Biochemist: The target is a VOC family protein from Alphaproteobacteria, with this sequence: MRGLTPYFEVFDMNASLAFYRDQLGFEVLFASPEVQTAEGRFSHFVHLARDGAELMLNTAYDSNERPAQRSEPRWQGCRHTALYIACDDVVGMQAEITAKGLNAPTPATTGYGFLAFSISDPDGHGVVFQQPGSAALA

The starting minibinder is: MSFYERYSKEEQRLLRALVDLVKAYESGKVSKEEAKKRFKELMEEAANSKSPKNNHFIAPMIKGFRNIFGNV

The two are predicted to dock like this:
């Protein structure tokens, strides 16, 4: 194996970038050429990174124009997937993204003894930030 | 560092060719139908290349370009 990067198909790229880039602080490493559509200006492919965590986003359709409705099977599938992101400071991370306008719950100790909180992206993918319980006090 | 450094020389040539094709299309130098034809030709050239296609980002990235022209 030579690499693994999460790949999410998204219904509204601008909403996903507001979440991952603007609120979660991911940097755009690459984006396909922007298009201008009735739904606005966006790229159909975006590659994101923060602190070595990477993901790829594609629009969840094959046309240039966004369809009127989400794919129901795709939407339900997203709710059964999650990213687990290791952090050095989960409390600091929750405070940072809350200051950027994202409503994130207070970190709590999990059944495994980790300190964690979770949020959902615009398509319903889970995003979990966690650290070992003893390191949570740092 | 340049994002392109993650790609092979052959993958970099493909990406540059795709960017140039979008520019030609957006400027009106080529029609949508000609852009679709050239896109298919680039895909066939990439598929027939003996160079390694090892970068796991390349297929999702190509989909982002394909969407611009519609179903190709």
């Amino acid at each position: 194996m030579r690499g693994l990067t999460p790949y999410f198909e998204v219904f509204d790229m601008n909403a996903s970038l507001a979440f991952y880039r603007d609120q979660l602080g991911f940097e755009v490493l690459f984006a396909s050429p922007e298009v201008q559509t009735a739904e606005g200006r966006f790229s159909h492919f975006v590659h994101l990174a923060r602190d070595g965590a990477e993901l790829m986003l594609n629009t969840a359709y094959d046309s240039n124009e966004r369809p009127a409705q989400r794919s129901e099977p795709r939407w339900q599938g997203c709710r059964h997937t999650a990213l687990y992101i290791a952090c050095d400071d989960v409390v600091g991370m929750q405070a940072e993204i809350t200051a950027k306008g994202l409503n994130a719950p207070t970190p709590a100790t999990t059944g495994y003894g980790f300190l964690a909180f979770s949020i959902s992206d615009p398509d319903g993918h889970g995003v979990v930030f966690q650290q070992p319980g003893s390191a949570a006090l740092a | 560092m340049s994002f392109y450094e993650r790609y092979s020389k052959e993958e970099q040539r493909l990406l540059r060719a795709l960017v140039d094709l979008v520019k030609a299309y957006e400027s009106g130098k080529v029609s949508k139908e000609e852009a679709k034809k050239r896109f298919k030709e680039l895909m066939e050239e990439a598929a027939n290349s003996k160079s390694p296609k090892n970068n796991h980002f390349i297929a999702p990235m190509i989909k982002g370009f394909r969407n611009i022209f519609g179903n190709v």

Structural biologist: All the structures and binding effects here come from computation rather than measurement.

Biochemist: What does P60Y+I68E+N71V do to the binder?

Structural biologist: It is predicted to impair binding severely, leaving no reliable pose. In the starting design, P60 of helix 3 nestles against the target's Y7, F45 and M56, while I68 lies on target P33 and V35. Tyrosine may be too bulky for the first site, and glutamate puts charge on a greasy patch. N71 only grazes the target. The start remains the current lead.

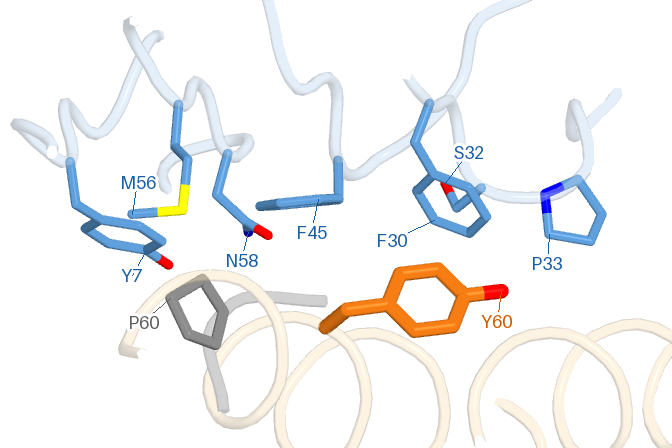
P60Y near target Y7, F45 and M56, with old side chains gray, new ones orange and target residues blue. Only one of the repeated predictions is pictured each time, with dashes for its possible hydrogen bonds; some don't hold up in repeat predictions, and the text doesn't count them.

Biochemist: And P60L+G64V+N67E?

Structural biologist: It comes out far behind in the prediction, with no dependable placement. Binder G64 sits near target H44, F45 and N58, where valine might not fit. Binder N67 hydrogen-bonds to the target's 61–64 loop, and glutamate would bring negative charge beside D62 there. Either could matter, as could replacing the proline.

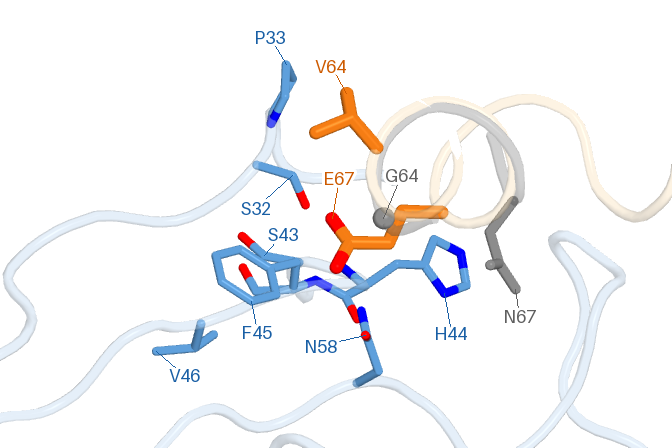
N67E and G64V near target H44, F45 and N58, overlaid on the earlier pose.

Biochemist: How about K63A+N67F+N71E?

Structural biologist: By the model, it is much less likely to bind, and its position is unresolved. Binder K63 hydrogen-bonds to the backbone of target T59 and Y61. Neither alanine there nor phenylalanine at 67 has a side chain that can make such bonds, so the polar hold on this region probably suffers.

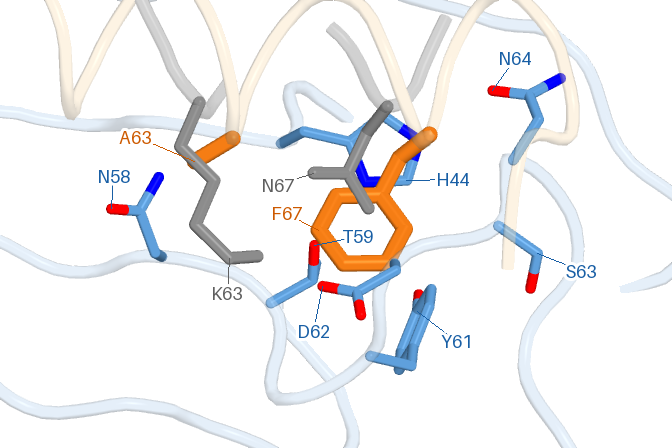
N67F and K63A beside target N58, T59 and D62, superimposed on the earlier pose.

Biochemist: What happens with F3Y+E26D+M61I?

Structural biologist: This variant is predicted to bind better and becomes the current lead. Y3, in the binder's opening loop, keeps phenylalanine's contacts with target L29 and F30 and adds packing and a hydrogen bond with H47. I61 covers target F30 and F45 as methionine did, and D26 makes no lasting contact. Binder H56 loses its hold on target G3 and T5, and F57 leaves H47. The new hydroxyl is a plausible source of the gain, though it isn't tested alone.

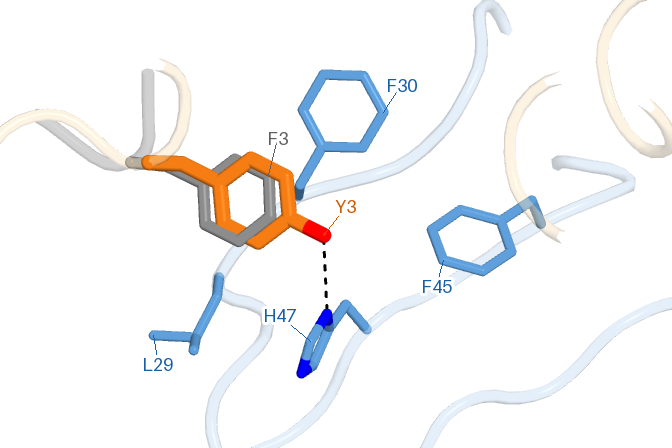
F3Y with target L29, F30, F45 and H47.

Biochemist: From there, K63Y+F65Y+I68A?

Structural biologist: Predicted binding is far worse, and no convincing complex forms. Binder F65 and I68 both rest on target P33. Alanine would shrink that hydrophobic cover, tyrosine at 65 adds a hydroxyl that may lack a partner, and position 63 loses its amine.

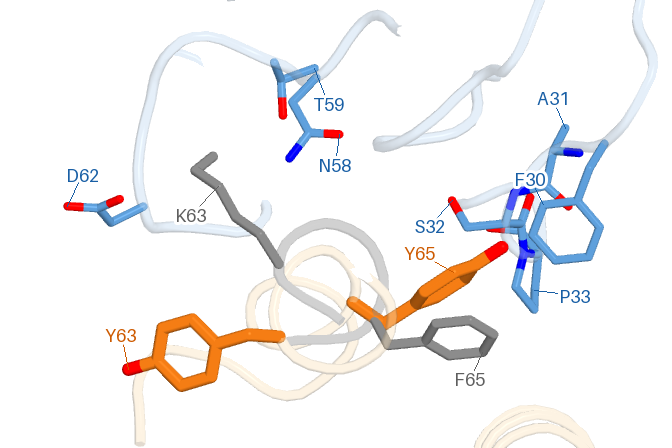
K63Y and F65Y near target P33, N58 and T59, placed on the earlier pose.

Biochemist: What about Y4F+R6L+F57L?

Structural biologist: It comes out behind in the prediction. Binder F4 still touches target F30, but leucine at 6 gives up arginine's salt bridge to target E54, and L57 keeps M56 while losing T5. Helix 3 contacts also shift: N67 gains a hydrogen bond to target N58 as P60 loses one. The missing salt bridge is a reasonable suspect.

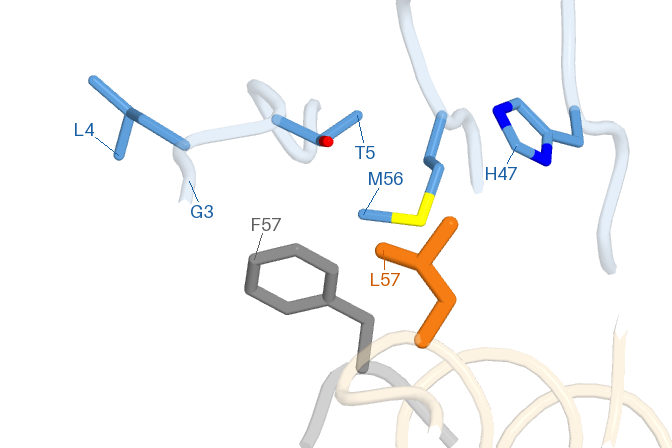
F57L near target T5, H47 and M56.

Biochemist: And R6Y+P60E+F65V?

Structural biologist: The model finds it far less likely to bind and cannot place it reliably. Tyrosine cannot replace the binder's salt bridge to target E54, glutamate brings charge into proline's largely nonpolar seat, and valine offers target P33 less surface than phenylalanine.

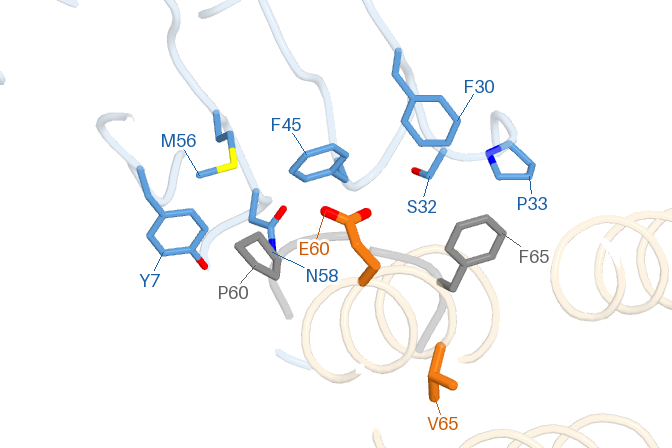
P60E and F65V near target Y7, P33, F45 and M56, mapped onto the earlier pose.

Biochemist: How does K63V+F65Y+I68V fare?

Structural biologist: It falls well behind in the prediction, without a trustworthy pose. Valine at 68 is a mild trim against target P33 and V35, so I suspect the lost lysine hydrogen bonds or the hydroxyl at 65 more. The earlier variant with F65Y also replaces K63, so the two can't be separated.

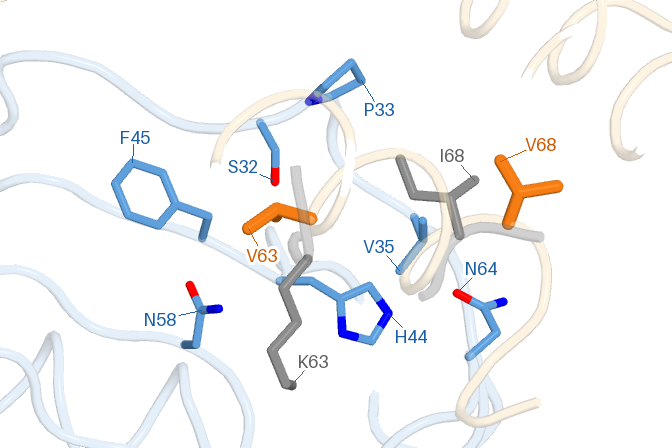
K63V and I68V near target P33, V35 and N58, shown on the earlier pose.

Biochemist: What of Y3F+P60M+K63T?

Structural biologist: It is predicted to bind much worse, with no settled orientation. Y3F removes the hydroxyl that bonds to target H47, but the starting design docks with phenylalanine there. That points toward helix 3, where flexible methionine replaces the compact proline and threonine lacks lysine's reach.

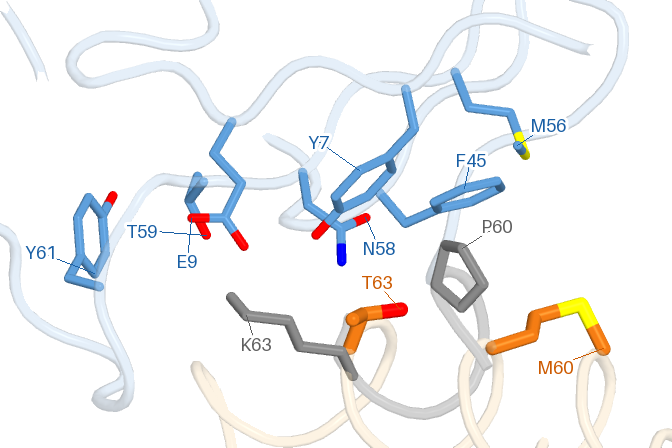
K63T and P60M near target Y7, M56 and N58, overlaid on the earlier pose.

Biochemist: And E10D+D20A+K53E?

Structural biologist: This one is more likely to bind, by the model, and takes over as the current lead. None of these binder positions, two in helix 1 and one in a loop, touches the target steadily before or after. Binder N67 trades a hydrogen bond to target T59 for bonds to the backbone of D62 and S63. The contacts don't explain how the edits help.

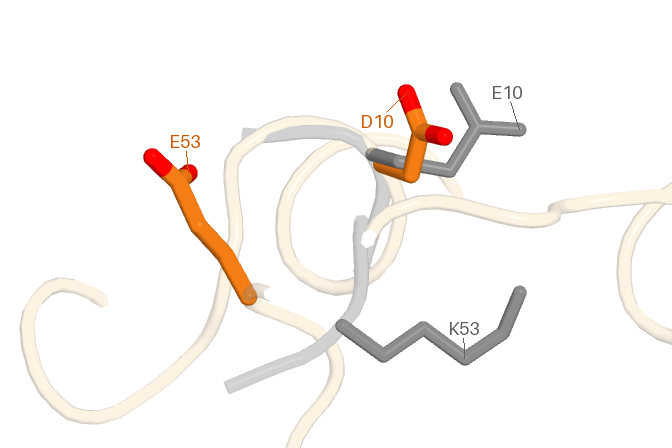
K53E and E10D, with no target residue close enough to draw.

Biochemist: What comes of S27A+K37R+F57L?

Structural biologist: It is predicted to improve binding, so the current lead now carries these edits too. Binder positions 27 and 37 have no steady target contact. F57 by now only skims the target, and leucine just brushes T5. Elsewhere, binder V19 gains target F30 and P33, and K23 gains P33, while Y4 loses F30 and P60 loses F45 and its bond to N58. A closer fit of helix 1 may be the benefit. F57L also appears in a variant that falls behind, so it earns no individual credit.

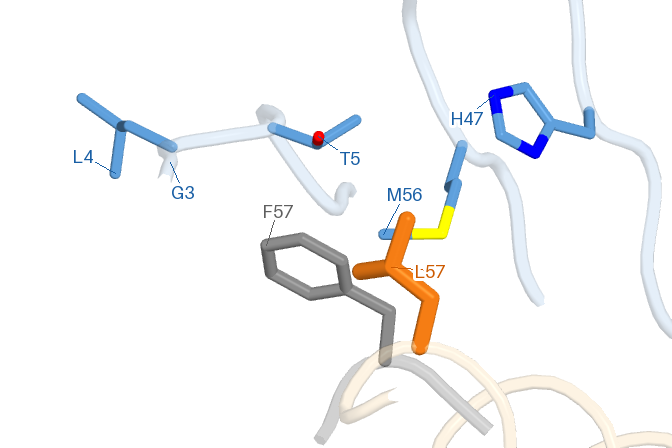
F57L beside target G3, L4, T5 and M56.

Biochemist: With those in place, Y3K+R6W+N67D?

Structural biologist: The prediction puts it far behind and gives no credible pose. The binder loses its ring against target L29 and F30 and its charge opposite E54. N67 now hydrogen-bonds to target N58 and D62; aspartate lacks the amide's donor group and could repel D62.

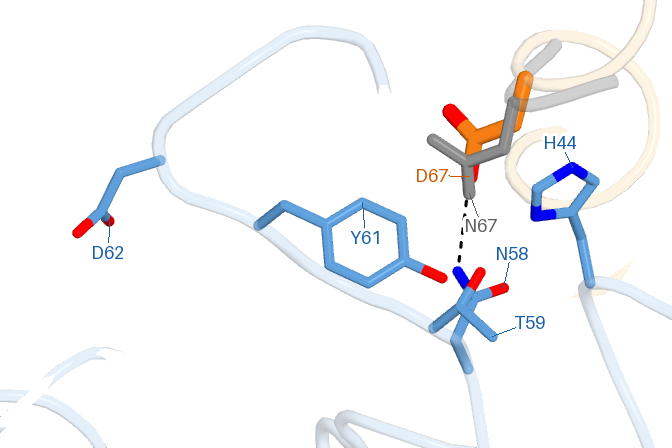
N67D near target H44, N58 and D62.

Biochemist: How about G64W+F65Y+N67R?

Structural biologist: Binding is predicted to be badly impaired, and the docking is uncertain. Binder G64 lies close enough for its backbone to bond with target N58, probably leaving no room for tryptophan. F65Y adds polarity against target F30, S32 and P33. Arginine could in principle pair with target D62, but may be too long for asparagine's spot.

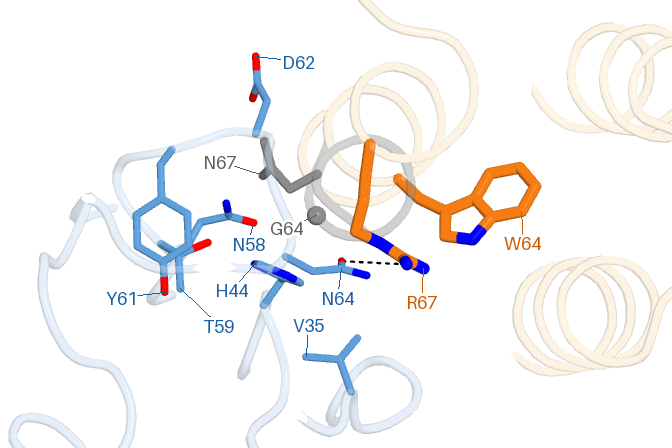
N67R and G64W near target H44, N58 and D62.

Biochemist: And Y3L+L57S+K63Q?

Structural biologist: That variant is predicted to bind worse. Binder L3 still contacts target L29, F30 and H47, but without the hydrogen bond. In the current lead, K63 forms a salt bridge with target E9, whereas neutral glutamine merely grazes Y7 and N58. S57 loses what little contact leucine had, and helix 1 gives up some packing. The lost polar pairings seem the likeliest cost.

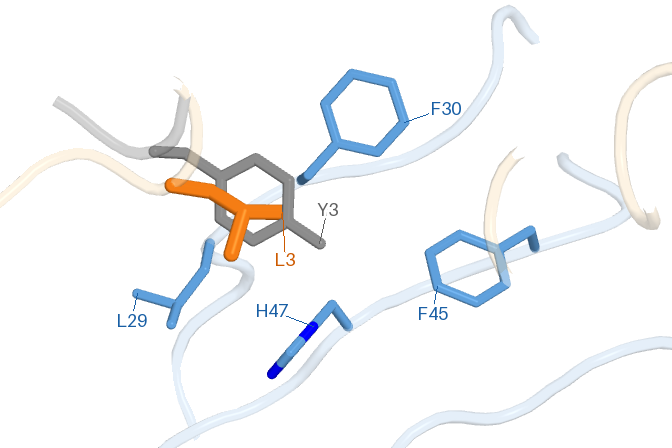
Y3L against target L29, F30, F45 and H47.

Biochemist: What does Y3W+L57I+K63Y give?

Structural biologist: A binder much less likely to bind, by the model, with no clear pose. Tryptophan may crowd the site by target L29, F30 and H47, and tyrosine at 63 cannot form the salt bridge to E9. Position 57 hardly engages the target, making it a weaker suspect.

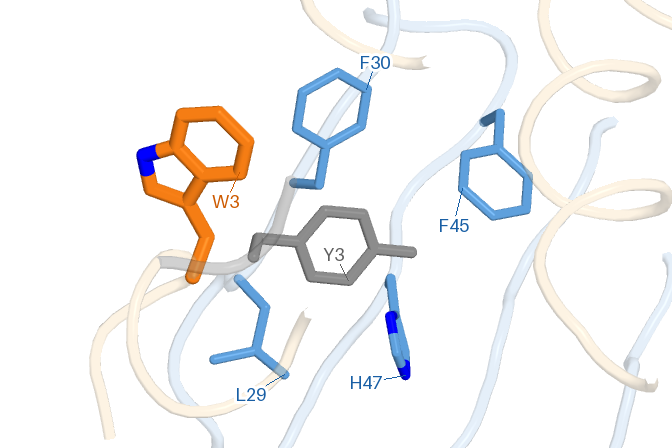
Y3W beside target L29, F30, F45 and H47.

Biochemist: And R6L+V19A+K63Q?

Structural biologist: It trails far behind in the prediction, and no pose is reliable. The salt bridges to target E54 and E9 are both removed, and alanine shortens the binder side chain lying on F30 and P33. R6L and K63Q each appear in variants that still dock, so the damage may be cumulative, or V19 may matter greatly.

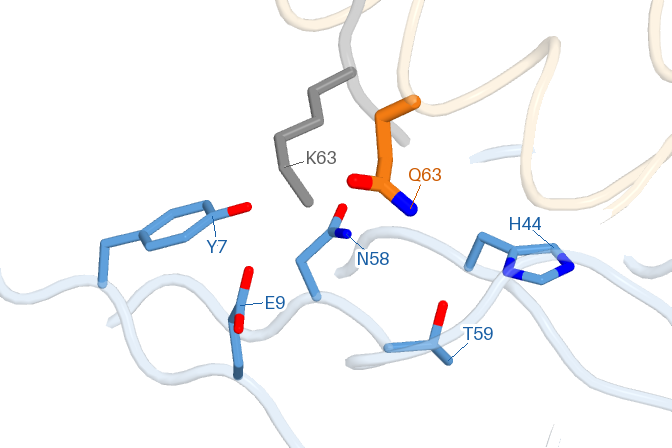
K63Q near target Y7, E9 and N58, superimposed on the earlier pose.

Biochemist: What about Y3I+D26E+F65I?

Structural biologist: It is predicted to bind far worse, although it still docks. Binder I3 keeps target L29 and F30 but loses H47, and I65 keeps P33 but loses F30 and S32. D26 in the current lead forms a salt bridge with target R41; glutamate preserves it and also reaches V35 and Q36. Binder V19 loses F30 and K23 loses P33. Removing the aromatic rings probably outweighs the added contacts.

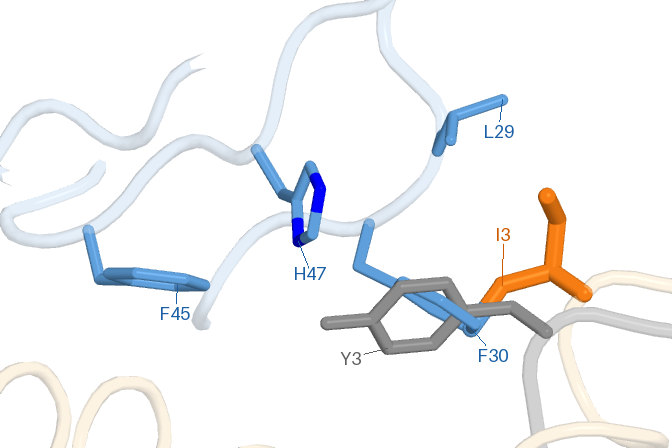
Y3I with target L29, F30, F45 and H47.

Biochemist: Which design is best overall?

Structural biologist: The current lead, carrying F3Y+E10D+D20A+E26D+S27A+K37R+K53E+F57L+M61I. It is predicted to bind far better than the start, with a confidently modelled interface. Its sequence is: MSYYERYSKDEQRLLRALVALVKAYDAGKVSKEEAKRRFKELMEEAANSKSPENNHLIAPIIKGFRNIFGNV

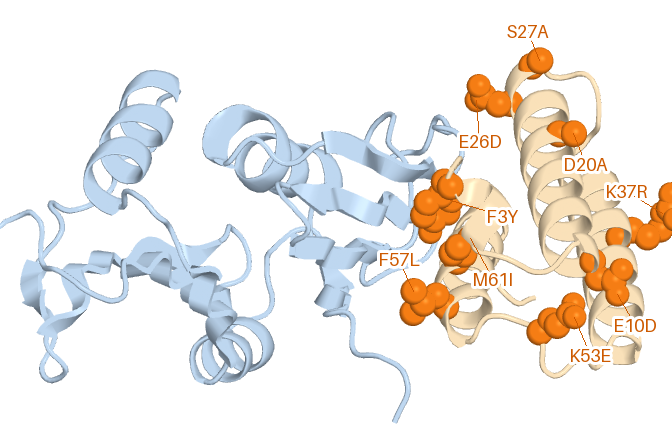
The final complex, with the target pale blue, the binder pale orange and side chains that differ from the start as orange spheres.

Biochemist: So what does this target want from a binder?

Structural biologist: The predictions favor hydrophobic cover over target L29, F30, P33, V35 and F45. The binder supplies it through Y3, whose hydroxyl also reaches H47, through V19, V22 and K23 in helix 1, and through I61, F65 and I68 in helix 3. They favor compact residues where that helix comes close: proline at 60 against target Y7 and M56, and glycine at 64 by N58. Around these, they favor binder R6 opposite target E54, K63 opposite E9, an acid at 26 opposite R41, and a neutral amide at 67 for the region around N58 and D62.

Since edits always come in groups, individual preferences are inferences. Still, the predictions argue against bulk at binder positions 60 and 64, charge at 60, 67 or 68, replacing F65, losing the ring at 3, and giving up the positive charges at 6 and 63.